# Nanobody mutations against a cyclophilin TM1367-like protein

The target is a cyclophilin TM1367-like domain-containing protein from the TACK group.

Target sequence: MIVSMYKHLSPLTVLHLSRKMPYETHAIRQRDTIVMPLNIIVGKEKSRSVYKRGDVVYSPQEGAIVVFLKNTTPSRAYNIIGEVEEGLDLLDSIKHAESIKIERIEEN

Starting nanobody, numbered sequentially: QVQLVESGGGLVQAGGSLRLSCAASGSDFDFAFTGWYRQAPGKQRELVAAIFGGGNILYADSVKGRFTLSRDNAKNTVYLQMNSLKPEDTAVYYCNVNEGRHYWGQGTQVTVSS

Modelled complex:
Amino acid sequence: MIVSMYKHLSPLTVLHLSRKMPYETHAIRQRDTIVMPLNIIVGKEKSRSVYKRGDVVYSPQEGAIVVFLKNTTPSRAYNIIGEVEEGLDLLDSIKHAESIKIERIEEN
Amino acid sequence: QVQLVESGGGLVQAGGSLRLSCAASGSDFDFAFTGWYRQAPGKQRELVAAIFGGGNILYADSVKGRFTLSRDNAKNTVYLQMNSLKPEDTAVYYCNVNEGRHYWGQGTQVTVSS
Repeated sequence: MIVSMYKHLSPLTVLHLSRKMPYETHAIRQRDTIVMPLNIIVGKEKSRSVYKRGDVVYSPQEGAIVVFLKNTTPSRAYNIIGEVEEGLDLLDSIKHAESIKIERIEEN
Repeated sequence: QVQLVESGGGLVQAGGSLRLSCAASGSDFDFAFTGWYRQAPGKQRELVAAIFGGGNILYADSVKGRFTLSRDNAKNTVYLQMNSLKPEDTAVYYCNVNEGRHYWGQGTQVTVSS
């Protein structure tokens, strides 16, 4: 699974997430999302009125990273942080929950 | 380091109830994830119920309406109340807490006889 984070969209969220890596957590199916529990302290940053399949956000309210599996109008505040680059169909195959490890992959 | 002690398992007849407990030591009970998995013989471990750091609670579809997850922060303990038990609920139940790494309990056996 490869997820690209875009520092320019939610820079403080991306910074705080990066400082927690490597991070073991769960990938939990919630209807048309995959939810990955992770606590950081961050306020609202860049949000969108609609999220598309493959968008990756942080939800301060839930305390989790959220991946959208379907185009979605948000019901709560999210900080957009990036998008799935590879492995979205593998995430979508999760029926209930899996244990996962999140690591940084740096280019350059 | 976090240590988990599970208790409350056992043998029960179908339709009965059990309450599982998982007491944490070594940290405050404010993990990003606190929950229960179960594993039946020959099957993969599956999530049963969990509380996120924001307080949201989720349940597997197979247990909704029958199981209730609750947390007592003063005792650093999470409880799983299991009502209307079925033979298919038979499994070893594992407590898990997570704040960047997984901490697992040793497991407690729940056996539901018909």

All structures and changes in binding described here come from computation, not measurement.

## Trial 1: D30E + H102Q

The binder's D30, in CDR1, grazes target N39, while H102, in CDR3, lies against target T25 and H26 and hydrogen-bonds to the T25 backbone. The pair is predicted to be tolerated, without a clear gain, and the parent sequence (the best design so far) stays. E30 remains peripheral. Q102 keeps the T25 bond and adds a backbone bond to target E24, perhaps offsetting the lost ring packing.

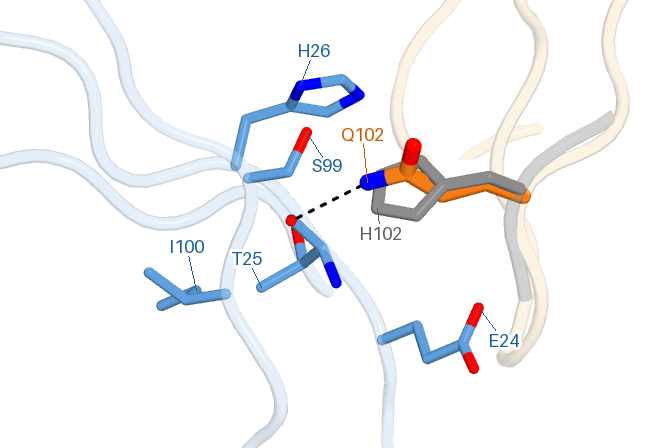
H102Q beside target E24, T25, H26 and S99, with the old side chain gray, the new one orange and target residues blue. Dashes in these pictures mark polar contacts in a single prediction; the text goes by what most predictions agree on, which may be fewer bonds.

## Trial 2: L58F + G100N

L58, in CDR2, rests on target I28 and Q30, and the backbone of G100, in CDR3, hydrogen-bonds to target Y23 and E24. The predicted effect is negative, so neither mutation is kept. F58 only skims I28, and N100 retains just the E24 bond. Binder E99 also loses its salt bridge to target K20. Despite some new contacts nearby, either larger side chain could be disturbing the fit.

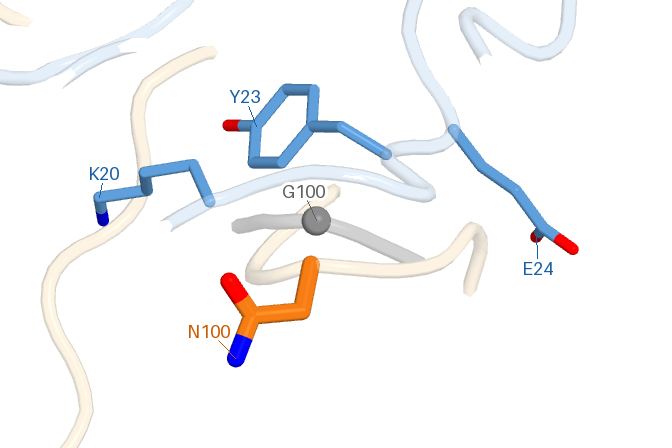
G100N with target K20, Y23 and E24.

## Trial 3: F33S + N98E + G100E

F33, in CDR1, covers target H26, I28 and P37, while binder N98 and G100 both hydrogen-bond to the backbone of target E24. This combination is expected to reduce affinity sharply and is discarded. No reliable binding arrangement emerges. Removing an aromatic ring and placing acids near E24 are both plausible causes.

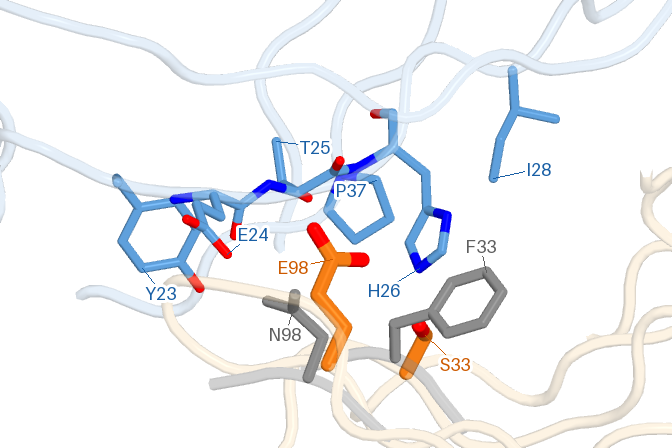
N98E and F33S laid onto the earlier design's pose, with target Y23 through H26, I28 and P37.

## Trial 4: F33I + G54S + H102S

Here the mutations replace F33 over target H26, I28 and P37, CDR2's G54 with its backbone bond to target E62, and H102 beside target T25 and H26. Together they are computed to be highly unfavorable, and the parent sequence stands. The variant cannot be placed with confidence. Shrinking both rings may strip too much cover from H26, though the individual effects are unresolved.

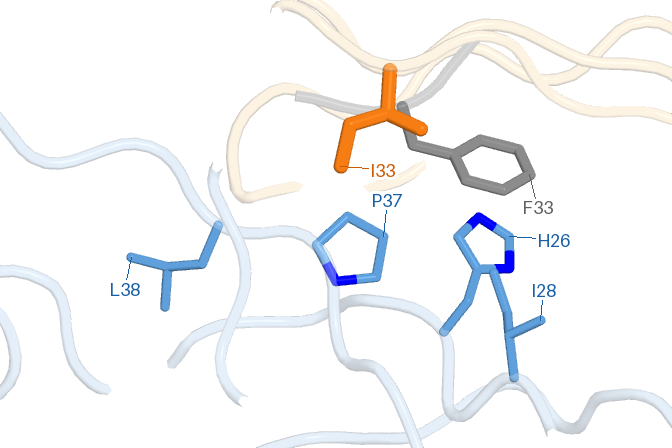
F33I laid onto the earlier design's pose, with target H26, I28, P37 and L38.

## Trial 5: H102L

Binder H102, which contacts target T25 and H26 and bonds to the T25 backbone, now changes alone. Leucine is predicted to be advantageous, and this variant becomes the parent sequence. L102 lies across target E24, T25, H26 and S99, and its backbone bonds to E24. Binder D30 and N98 gain hydrogen bonds to target N39 and T25, and R101 settles against E24, while the K20 salt bridge and G100's bond to Y23 disappear. Since glutamine also makes the E24 bond, leucine's advantage probably lies in broader nonpolar contact.

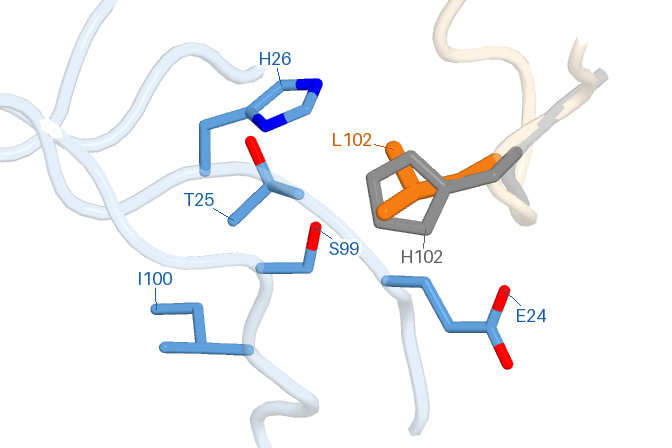
H102L among target E24, T25, H26 and S99.

## Trial 6: R101N

In the new parent sequence, R101 of CDR3 leans against target E24. Its replacement is predicted to destabilize the complex, so arginine is retained. N101 hardly reaches E24. A long, positive side chain likely suits this acidic neighbor better than a short, neutral one, although no salt bridge is modelled.

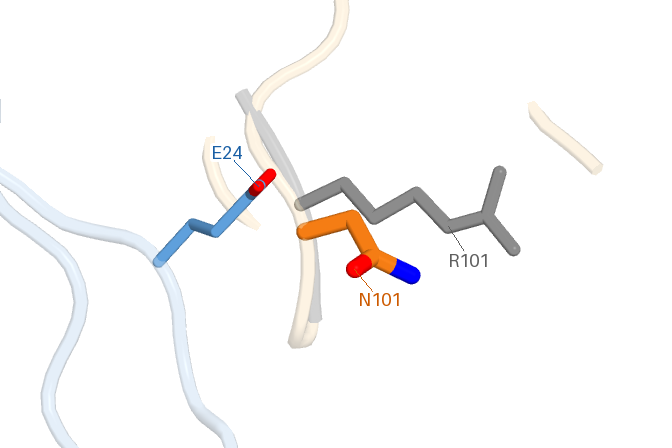
R101N next to target E24.

## Trial 7: F31M + G100S

F31, in CDR1, brushes target N39, and binder G100 shares a backbone hydrogen bond with target E24. The pair is computed to be unfavorable and is dropped. M31 gains a backbone bond to N39 and S100 preserves the one to E24, so the contacts do not explain the decline. A change in loop conformation is possible.

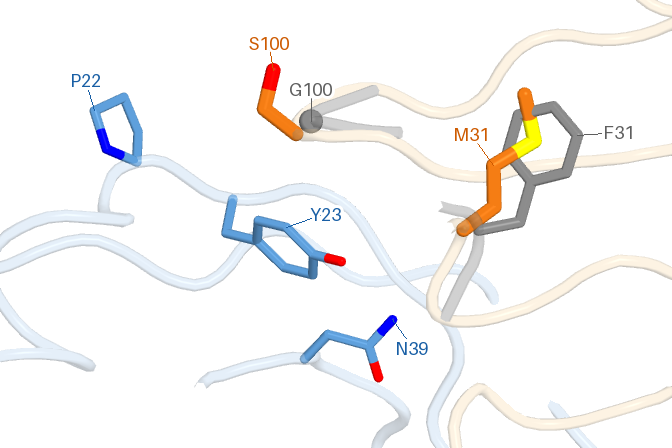
G100S and F31M with target P22, Y23 and N39.

## Trial 8: L102K

Binder L102 spans target E24, T25, H26 and S99, with a backbone bond to E24. Lysine is predicted to be severely damaging, and leucine stays. The complex no longer has a dependable modelled structure. Because neutral glutamine is tolerated here, the likely problem is the cost of partly burying a charge, even with acidic E24 nearby.

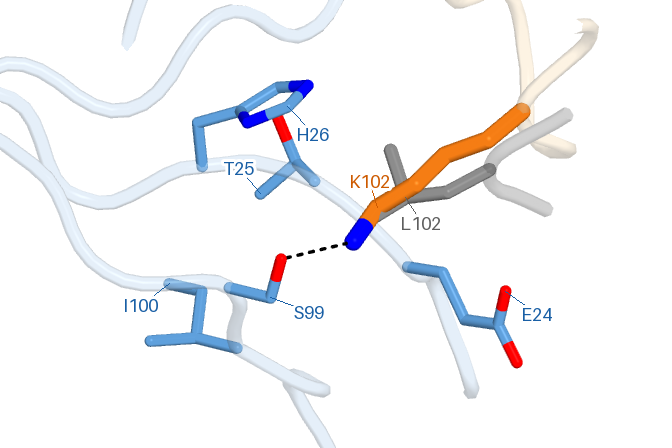
L102K with target E24, T25, H26 and S99.

## Trial 9: F52L + G54P + N98Y

F52, in CDR2, sits on target I28, V35 and P37. Binder G54 lies near target E62, and N98 hydrogen-bonds to target T25. The predicted effect is strongly negative, leaving the parent sequence unchanged. With no trustworthy pose, the cause is uncertain: leucine offers less surface, proline restricts the backbone, and tyrosine may crowd the target.

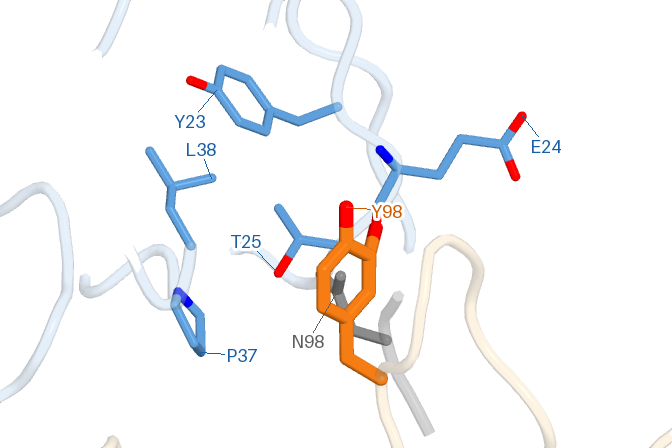
N98Y with target Y23, E24, T25, P37 and L38.

## Trial 10: G53I + E99D

G53, in CDR2, makes only glancing contact with target N39 and E62, and E99, in CDR3, now has no persistent partner. These mutations are expected to enhance affinity, and both enter the parent sequence. I53 rests against N39, D99 grazes target Y23, and binder L58 regains contact with target I28. The D30 bond to N39 and R101's contact with E24 are lost. Added surface from isoleucine is a plausible explanation, but neither mutation is tested alone.

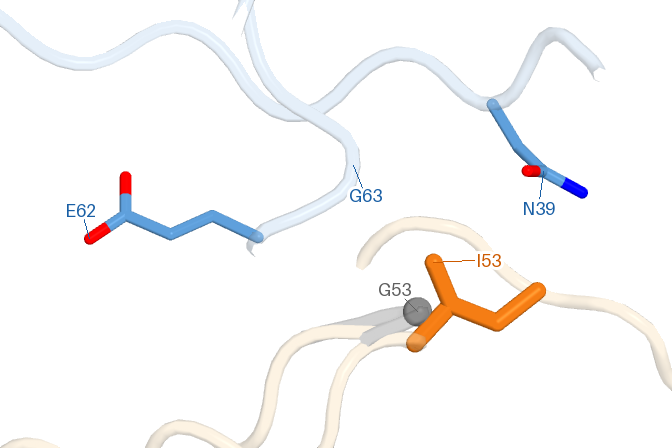
G53I near target N39, E62 and G63.

## Trial 11: N98S

Binder N98 now touches target Y23 and T25, hydrogen-bonding to T25 and to the backbones of E24 and P37. Serine leaves predicted affinity essentially unchanged and is not adopted at this point. S98 retains only the bond to the E24 backbone, suggesting that asparagine's other interactions bring little net benefit.

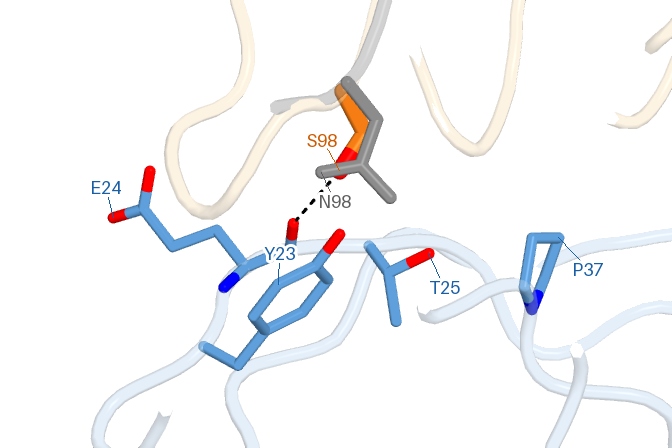
N98S with target Y23, E24, T25 and P37.

## Trial 12: F52I + G54N + L102Y

Binder F52 covers target I28, V35 and P37, G54 skims target Q61 and E62, and L102 lies along target E24, T25 and H26. Changing them together is predicted to destabilize the complex greatly, and the variant is set aside. Its placement on the target is unreliable. Isoleucine may underfill one site or tyrosine overfill another, and a contribution from G54N cannot be excluded.

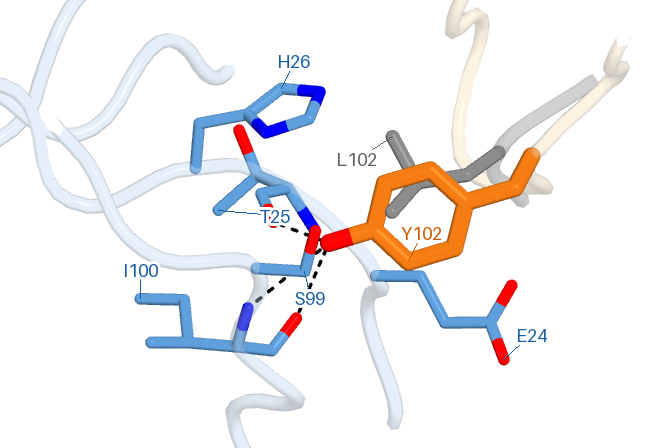
L102Y beside target E24, T25, H26 and S99.

## Trial 13: F29S + L58I + N98S

F29, in CDR1, has no lasting target contact, binder L58 touches target I28, and N98 bonds to target E24, T25 and P37. The predicted effect is positive, and all three mutations pass into the parent sequence. S29 stays off the interface, I58 still meets I28, and S98 keeps the E24 backbone bond. N98S alone makes little difference, so the gain presumably involves F29S, L58I or the combination. The contacts do not reveal why.

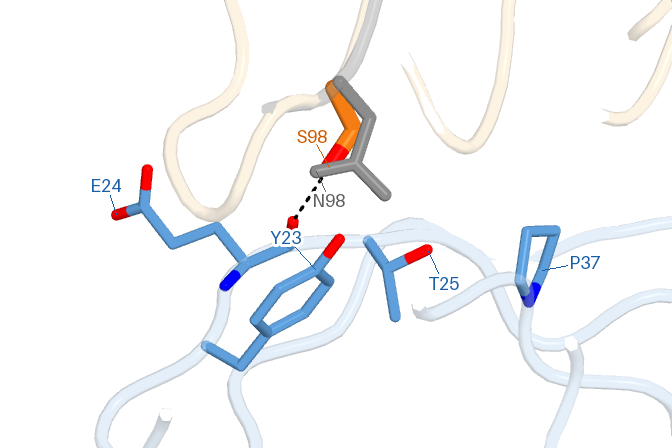
N98S facing target Y23, E24, T25 and P37.

## Trial 14: F52H

Binder F52 lies on the nonpolar patch formed by target I28, V35 and P37. Histidine is expected to reduce affinity greatly, so phenylalanine remains. H52 still touches V35 and P37 but loses I28. This single mutation suggests that a smaller, polar ring is inadequate and that the patch needs a large hydrophobic partner.

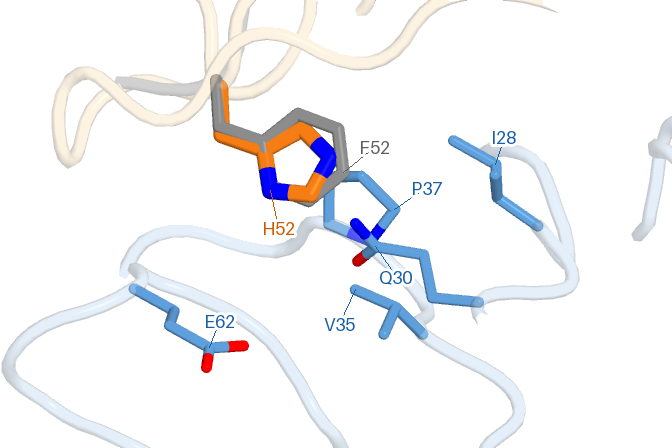
F52H with target I28, Q30, V35, P37 and E62.

## Trial 15: S98W

The small binder residue S98 hydrogen-bonds to the backbone of target E24. Tryptophan is computed to be very unfavorable and is not retained. No convincing bound pose is found. Serine and asparagine both fit here, so the bulky indole probably exceeds the available space.

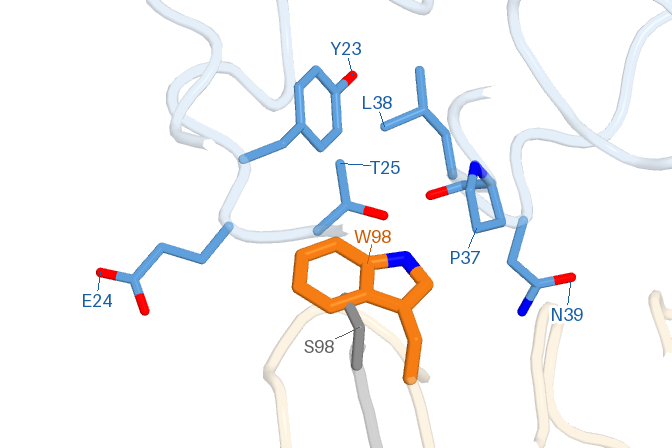
S98W among target Y23, E24, T25, P37, L38 and N39.

## Trial 16: D99S

Binder D99 makes marginal contact with target Y23. Serine is predicted to be tolerated but offers no clear advantage, and the parent sequence keeps aspartate. The binder's S99 likewise only brushes Y23, while S98 picks up contact with target T25. A negative charge thus appears dispensable at this position.

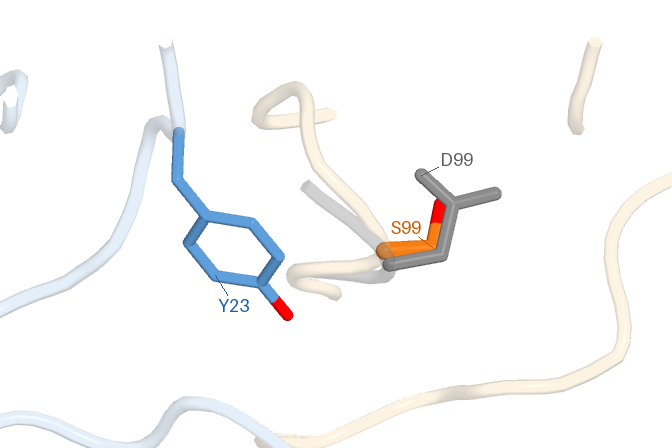
D99S near target Y23.

## Trial 17: G100N

Binder G100, bonded backbone to backbone with target E24, is now replaced on its own. The mutation is predicted to be damaging, and glycine is kept. N100 preserves that bond and adds contact with target Y23, while binder R101 returns to E24. These contacts do not account for the loss. Glycine may permit a backbone shape that other residues adopt less easily, consistent with the decline of every variant that replaces it.

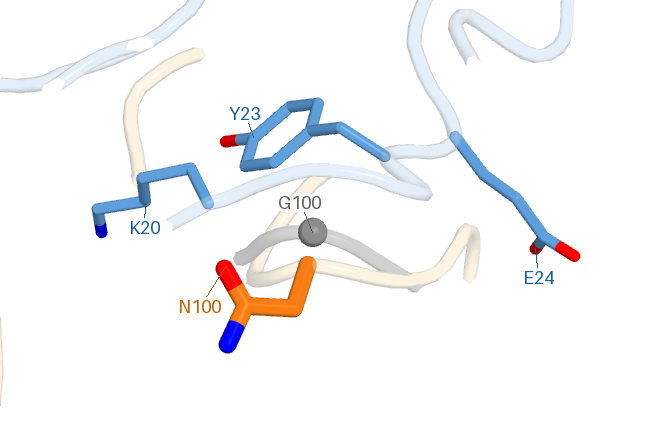
G100N alongside target K20, Y23 and E24.

## Trial 18: G54P

Binder G54 lightly touches the target loop at Q61 and E62. Proline is expected to reduce affinity and is not carried forward. P54 makes fuller contact with target Q61, E62 and G63, but binder A32 loses target P37. The rigid ring may shift the nanobody, trading a central contact for peripheral ones.

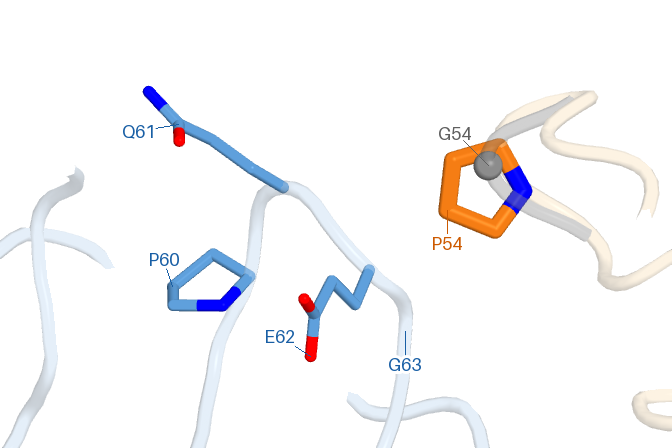
G54P with target P60, Q61, E62 and G63.

## Trial 19: A32G + G100N

A32, in CDR1, nestles against target P37, L38 and N39, and binder G100 makes its backbone bond to target E24. The pair is predicted to destabilize the complex severely, so the parent sequence stays. N100 keeps its bond and binder S98 gains one to target T25, but G32 has no stable contact. Binder L47 loses target I28 and A97, and F52 loses I28. As G100N alone costs less, alanine's methyl group probably helps seat the whole binding face.

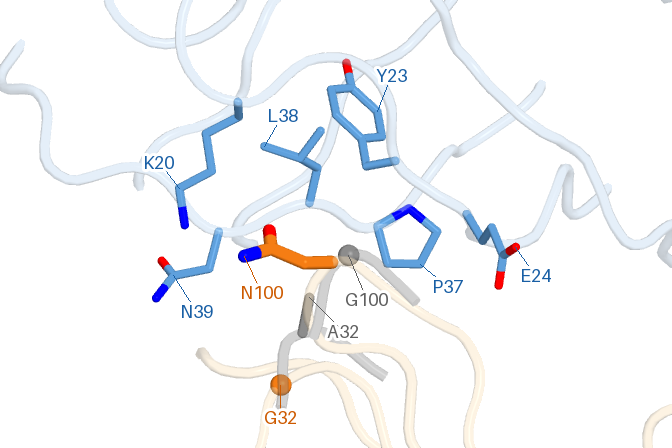
G100N and A32G with target K20, Y23, E24, P37, L38 and N39.

## The resulting design and what the target wants

The best design comes from trial 13 and carries F29S + G53I + L58I + N98S + E99D + H102L. It is predicted to bind far better than the starting nanobody, with a confidently modelled interface.

Final sequence: QVQLVESGGGLVQAGGSLRLSCAASGSDSDFAFTGWYRQAPGKQRELVAAIFIGGNIIYADSVKGRFTLSRDNAKNTVYLQMNSLKPEDTAVYYCNVSDGRLYWGQGTQVTVSS

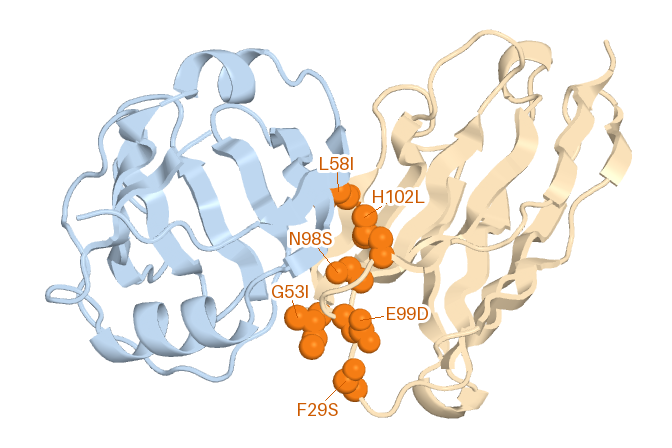
The whole final complex, with the target pale blue, the binder pale orange and side chains that differ from the start as orange spheres.

The predictions favor hydrophobic cover over target I28, V35 and P37. Binder F52 and the small A32 have the clearest support, joined by F33, L47 and I58, while I53 extends the surface to target N39. Target H26 receives hydrogen bonds from binder Y37 and N96 and contact from W104, though these positions are untested.

Along the target strand from E24 to H26, the predictions favor a small polar residue at binder position 98, glycine at 100, arginine over asparagine at 101, and leucine at 102. Position 99 accepts serine as readily as aspartate. On the binder, they argue against bulk at 98, lysine at 102, histidine at 52, proline at 54 and glycine at 32. Extra contacts alone do not ensure better predicted binding, particularly when they come at the expense of a loop glycine.